Minibinder design against an AAA family ATPase from Bacillota

The starting design was an 87-residue minibinder with two helices and two strands, modeled with its strands paired against those of the target, an AAA family ATPase from Bacillota. The structures here came from modeling rather than experiment, so every effect on binding is a prediction.

Target sequence: MEEEYFLSSSKKYHSKSHGEAFLTLIQGSFNKKGLYIIDEPKVGISPQRMLTLMFEIKKSILNGTQFIIATHSPILLGFPNVTIFNFDESGINTISYEETSAYEITKLFIENKETILNELFKEN

Starting design: HRRRRRRRLRRLAARFLELLRDLFRRRFDRRGDRDDAPNANLILLPIKFRDPEERREIFRAARAFARFLRRSGAFPDDFPVVFFRAS

The predicted pose of the binder on its target:
């Protein structure tokens, strides 16, 4: 059995922002078919960088690459026509983007920001 | 109980592996045709199922899936298997 971290690159990802490191990985591997298993891609990725990441993922998918990505990003989870596996006590279910808590909570906040913040920070 | 929880997680991971293999087979059984999920190569897992033990079992299943892909002949013999983890 092999443990594989992303150590095949000579670049040290700990010395760069995690968003830049992951995007560099995808761009560097674009022309090579493979299996990418990614656990929460880059805390702190800007929305613009997330859209760039989705573009690069699409290019890699068209080239036959397989992705399995654990994410809470309400942007990445919105990638069209993908499979989303939800894990709960009954097992594994395919769910829609709109059924994810990331979508529901983000939508609720954007649409009701002041009300939610007033309730969250309320002092009696 | 801890032993019951461990057994449940292993069954979950086995089911996950089965689903991954089924998705892969359907894609290759439809040679040249689009499947029902055009971006089937992208599988997303919401964060709320990423507790440390569940996470470990899921990635164990993903490693088993990598071995399945290597034996399938659909990928080059030297295809990379890359695990990337946010620190």

The binder's first strand, L42 to P46, ran between target segments F67 to T71 and T83 to F85, making backbone hydrogen bonds on both sides. Its second strand paired with target L35 to D39. The first helix lay over target F85, F87 and I92, and the second reached target I37, D39 and I68. Each candidate carried one or two binder mutations and was compared with the current lead, initially the starting design.

The first candidate was I43V, in the first strand, where isoleucine hydrogen-bonded to the backbone of target F67 and I69 and packed against target F85. The mutation was predicted to strengthen binding, and it entered the lead. Valine kept the same interactions, so the contacts do not explain the gain. A smaller side chain that is still branched and suited to a strand may simply have fit more easily.

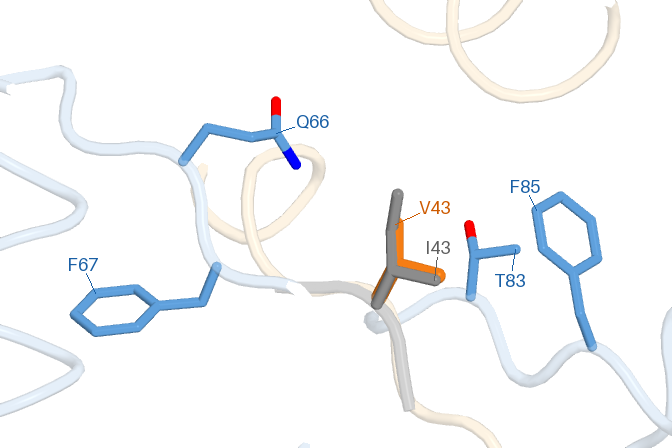
I43V near target Q66, F67, T83 and F85, with the old side chain in gray, the new one in orange and target residues in blue. Throughout, dashed lines are the polar contacts of just the one model drawn; only those that persist from model to model count as bonds in the text.

N41W changed the loop residue just before that strand. The asparagine lay against target I61, T65 and Q66 and made hydrogen bonds along target G64 to F67. The result was a large predicted loss. Tryptophan packed on the same stretch, but of those hydrogen bonds only the backbone pairing with target F67 survived, and binder N39 changed partners. A bulky ring was probably a poor substitute for a small amide that could satisfy exposed backbone.

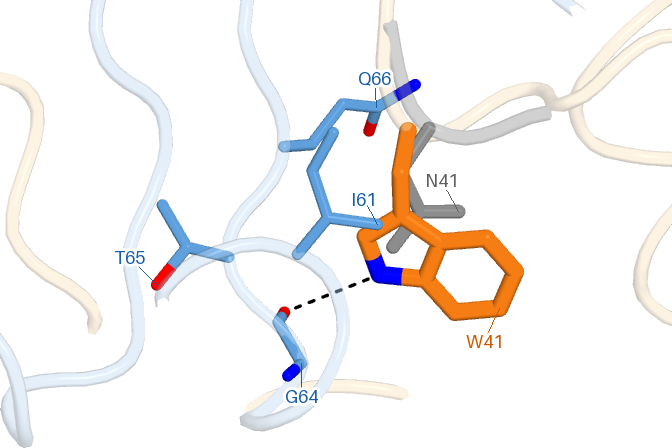
N41W beside target I61, G64, T65 and Q66.

In the second helix, I58V shortened a side chain that rested on target F87. This was computed to be unfavorable. Valine still reached the ring, so the contacts offer no clear cause, though it may have covered the ring less fully and is also less suited to a helix.

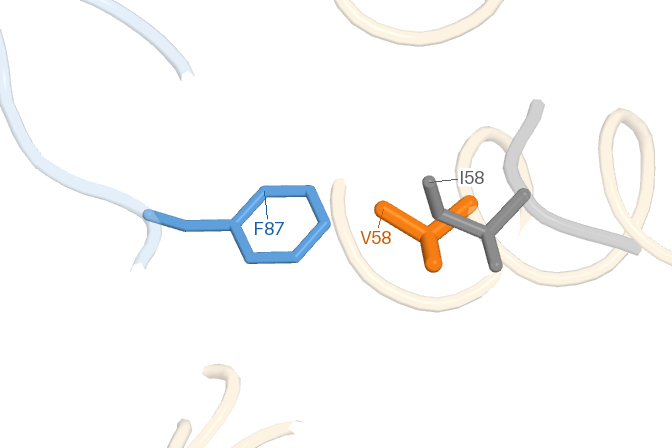
I58V with target F87.

F16L replaced a phenylalanine in the first helix that touched target F85, F87 and I92. The candidate was predicted to bind worse. Leucine stayed against both aromatic rings but no longer reached target I92, suggesting that it filled this hydrophobic patch less completely in this design.

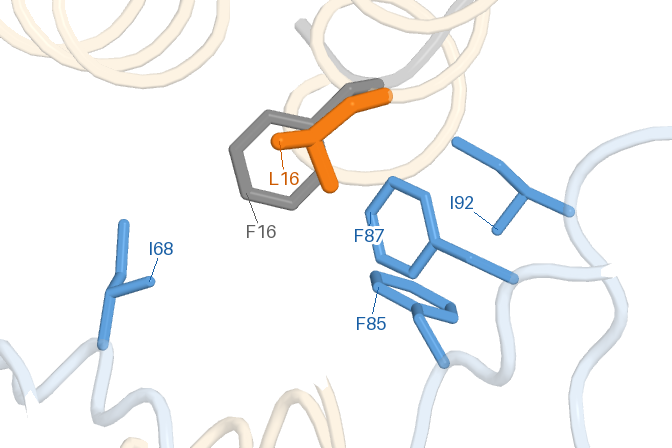
F16L among target I68, F85, F87 and I92.

L19R/F79E placed charges at two sites. Binder L19, in the first helix, had packed on target F85 and I92, and binder F79, in the loop before the second strand, on target G34. The pair was expected to hurt binding badly. Binder E79 formed a salt bridge with target K33, while R19 kept target F85 but lost I92, as did nearby binder R15. A charge on the hydrophobic patch was a plausible cause, although this candidate could not separate the mutations.

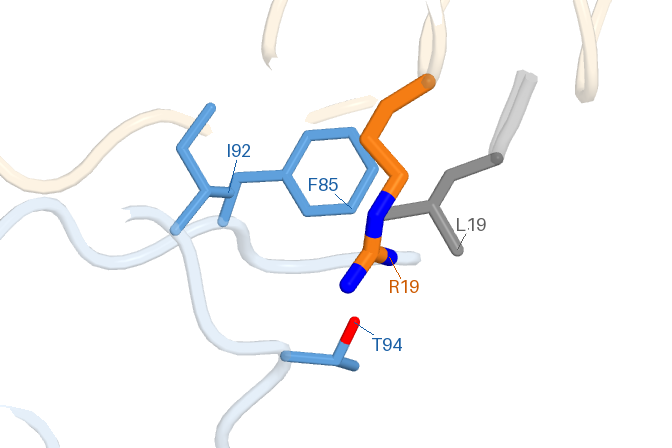
L19R near target F85, I92 and T94.

A37P/F49R altered two loops. Binder A37 had no lasting contact with the target, and binder F49 lay against target A70. Together the mutations gave a predicted gain, and both joined I43V in the lead. Proline made no steady contact either, whereas arginine formed a salt bridge with target E40, despite the like charge of target K42 nearby. Binder I47 and F59 took up packing on target A70, and I47 gained a backbone hydrogen bond to target H72. The new contacts or a stiffer loop could have been responsible, and neither mutation was tested alone.

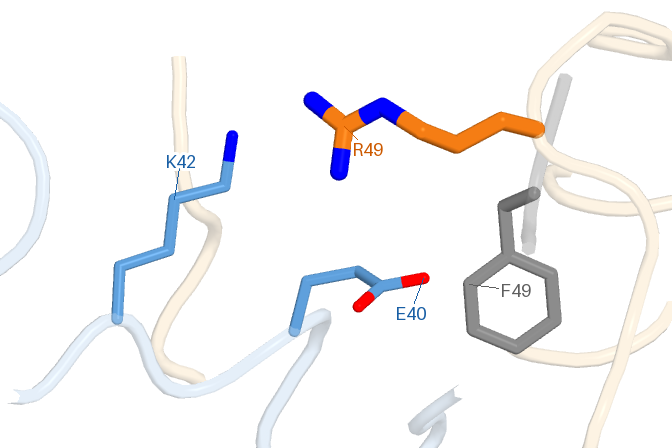
F49R near target E40 and K42, with the old binder superimposed on the new pose.

F16H returned to the phenylalanine lying on target F85, F87 and I92. Binding was predicted to be much weaker, and the binder could not be placed reliably, so no new contacts could be read. Histidine is a ring too, but a smaller, polar one, and its nitrogens would likely be left unsatisfied in so hydrophobic a spot.

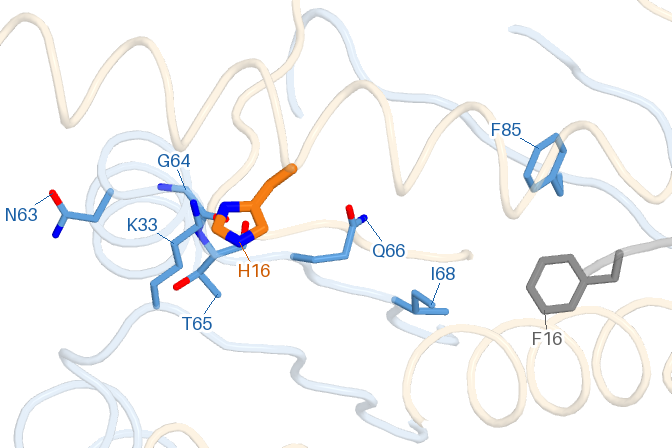
F16H superimposed on the lead's pose, with target K33, N63, G64, T65, Q66, I68 and F85.

Further along the first helix, F24E changed a residue that only grazed target Q66. It was computed to be strongly unfavorable. Glutamate gained a hydrogen bond to that glutamine, but binder R27 and N41 lost theirs, and binder A62 left target I68. The new bond may have displaced better ones, or the phenylalanine may have supported the binder's own fold.

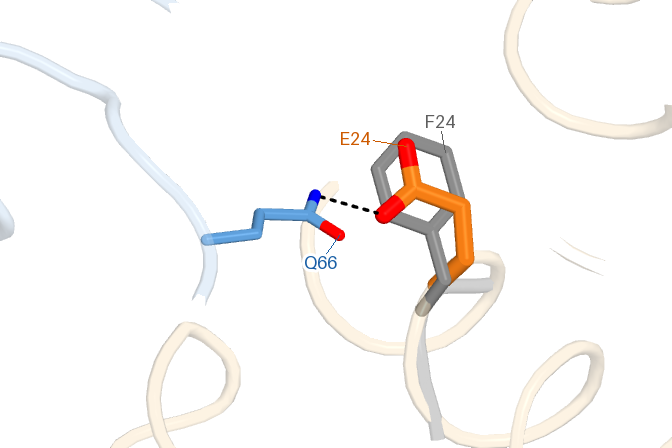
F24E beside target Q66.

N41V put a small hydrophobic residue in place of the asparagine that touched target I61 and T65 and hydrogen-bonded along target G64 to F67. This was predicted to weaken binding. Valine retained only the backbone pairing with target F67. Since tryptophan had lost the same hydrogen bonds, the amide itself appeared to matter here, beyond its size.

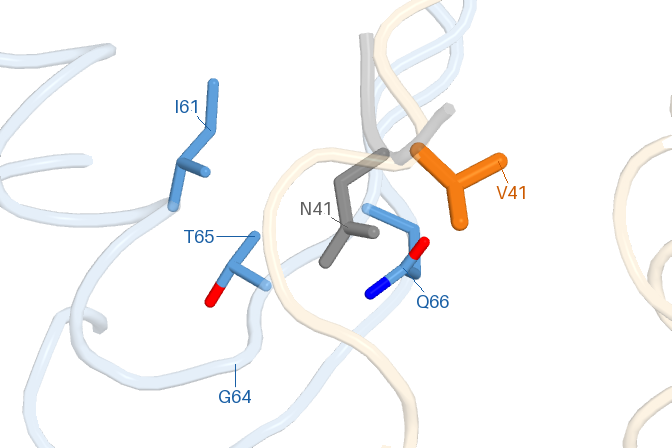
N41V with target I61, G64, T65 and Q66.

F75Y added a hydroxyl to a loop phenylalanine that sat against target K33 and G34. The change was expected to hurt. Tyrosine kept target K33 but lost G34, and the backbone of binder A74 no longer bonded to target K33. The hydroxyl may have nudged the loop out of place, and scattered new contacts elsewhere apparently did not compensate.

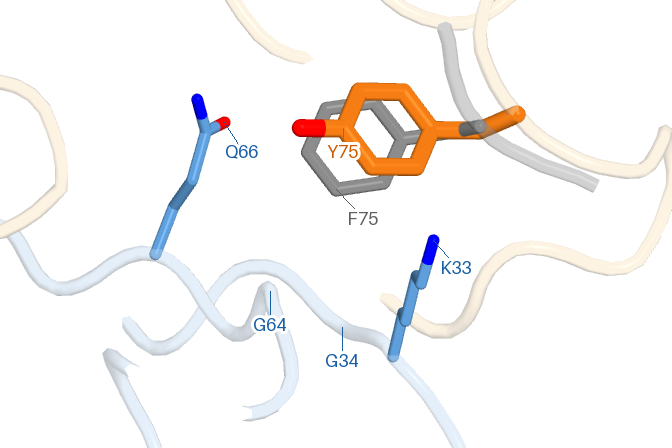
F75Y near target K33, G34, G64 and Q66.

L42P/L44A changed two leucines on one face of the first strand. Binder L42 packed among target I57, I61, F67, I69, F79 and V82, and binder L44 against target L76, L77 and V82, and both paired with the target's backbone. The predicted loss was large, and modeling found no dependable binding arrangement. Proline lacks the amide hydrogen used in strand pairing, and alanine leaves most of a leucine's space empty, so either or both could have undone the fit.

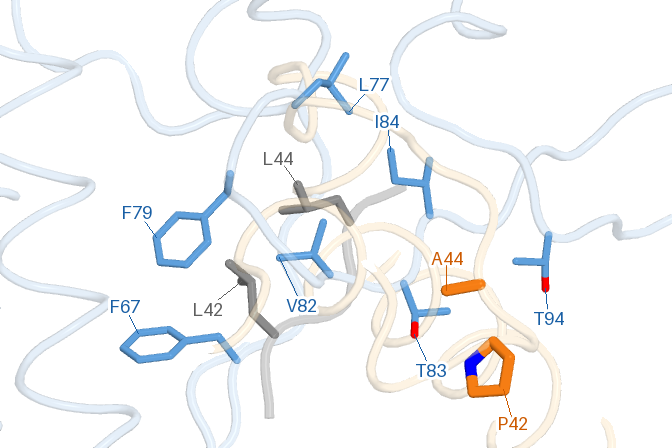
L42P/L44A superimposed on the lead's pose, with target F67, L77, F79, V82, T83, I84 and T94.

Near the end of the same strand, P46L replaced a proline that touched target I84. The candidate was predicted to bind better and became the current lead, keeping I43V/A37P/F49R. Leucine packed on target H72 and T100 and made backbone hydrogen bonds with target F85 and F87, and binder K48 also paired with target F87. Restoring the amide hydrogen probably let the shared sheet extend, even though binder L42 lost its bond to target T83.

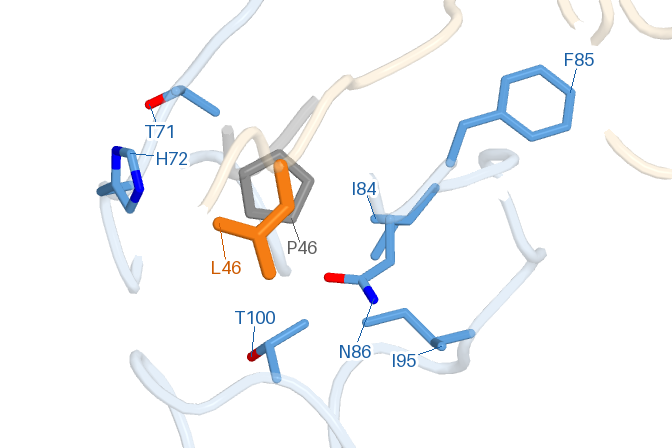
P46L among target T71, H72, I84, F85, N86, I95 and T100.

P76G/F79E changed the loop before the second strand, where binder P76 brushed target K33 and binder F79 rested on target G34 and L35. Predicted binding was about the same, and the lead was kept. Glycine made no steady contact, and glutamate lay against target K33 instead of G34 and L35. That F79E was tolerated here suggests L19R drove the earlier loss, although the surrounding mutations differed.

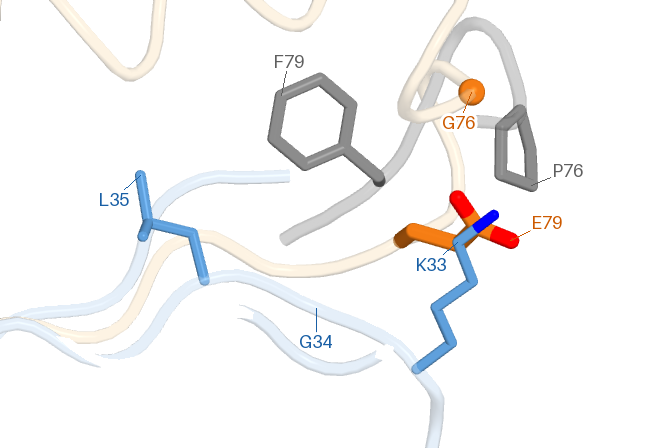
P76G/F79E near target K33, G34 and L35.

L44S made a polar substitution at the strand leucine that now packed on target L76, L77, V82 and I84. It was computed to be unfavorable. Serine preserved the backbone bonds to target T83 and F85 but lost all of that packing. Strand pairing alone evidently could not make up for leaving the hydrophobic pocket unfilled.

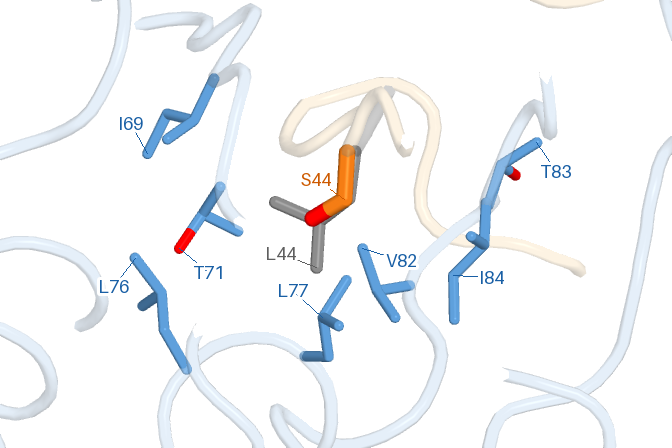
L44S with target I69, T71, L76, L77, V82, T83 and I84.

F16L/R70W again changed the phenylalanine on target F85, F87 and I92, along with an arginine in the second helix that made only slight contact with target M1. There was no clear predicted change, and neither mutation was adopted. Leucine again lost target I92, and tryptophan found no steady partner. The contacts do not show why F16L had been costly alone but not here; R70W or the mutations added to the lead since then may have offset it.

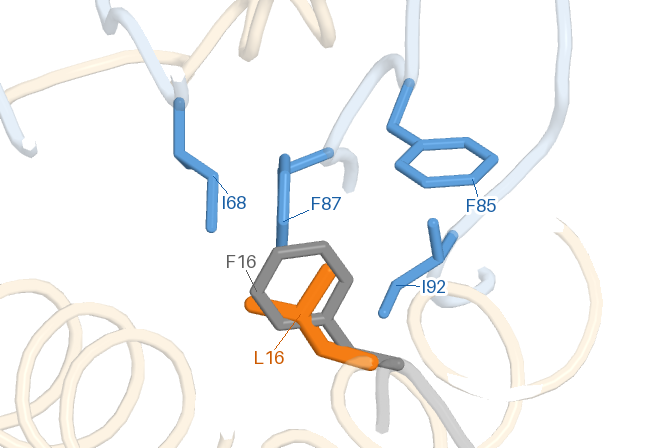
F16L of the F16L/R70W candidate, with target I68, F85, F87 and I92.

L12I swapped one isomer for another in the first helix, where leucine touched target F87, G91 and I92. The effect was computed to be roughly neutral, so the lead stayed. Isoleucine kept target F87 and G91 but lost I92, suggesting some freedom of shape at this edge of the patch.

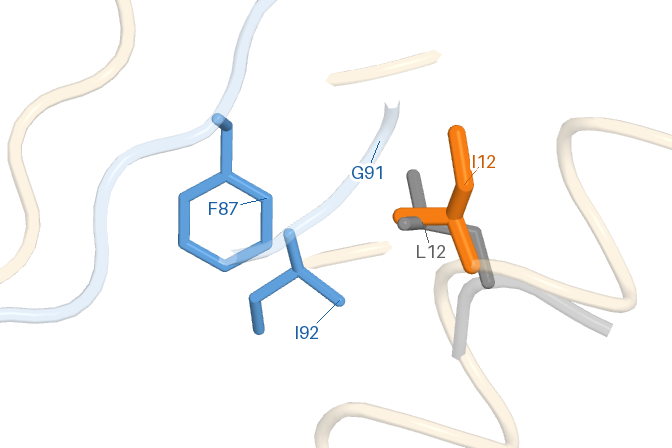
L12I beside target F87, G91 and I92.

The best design overall was A37P/I43V/P46L/F49R. It was predicted to bind far better than the starting design, and its interface was modeled with confidence. Binder R49 had by then moved against target D88 and E89, so its earlier salt bridge was not a lasting feature.

Final design: HRRRRRRRLRRLAARFLELLRDLFRRRFDRRGDRDDPPNANLVLLLIKRRDPEERREIFRAARAFARFLRRSGAFPDDFPVVFFRAS

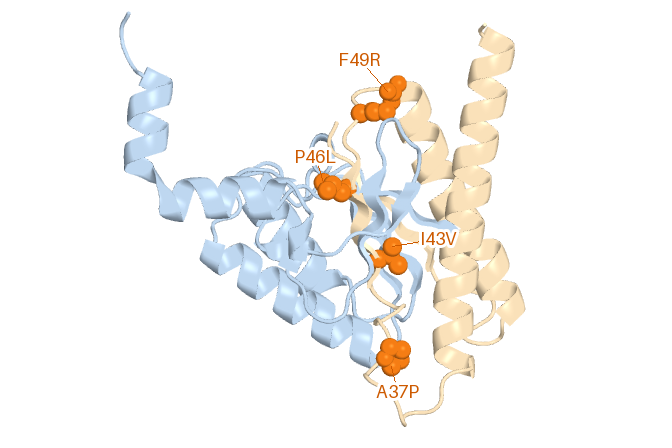
The final complex, with the target in pale blue, the binder in pale orange and side chains that differ from the start as orange spheres.

For this target, the predictions favored a binder strand paired on both sides, with target F67 to T71 and T83 to F87. Along it they favored valine over isoleucine at binder position 43, leucine over proline at 46, and leucines at 42 and 44 to fill the hydrophobic surface formed by target I57, I61, L76, L77 and V82. Asparagine was preferred at binder position 41, where it could bond to the backbone of target G64 and T65. The second strand, paired with target L35 to D39, also contributed to the modeled interface but was never varied.

Over target F85, F87 and I92, the predictions favored hydrophobic binder side chains: phenylalanine as the safest choice at 16, leucine at 19, isoleucine at 58, and leucine or isoleucine at 12. They also favored keeping binder F24 and F75, and supported P37 and R49 as a pair. They argued against polar or charged residues on the hydrophobic surfaces, proline within the pairing strand, and giving up established packing or hydrogen bonds for an isolated new polar contact.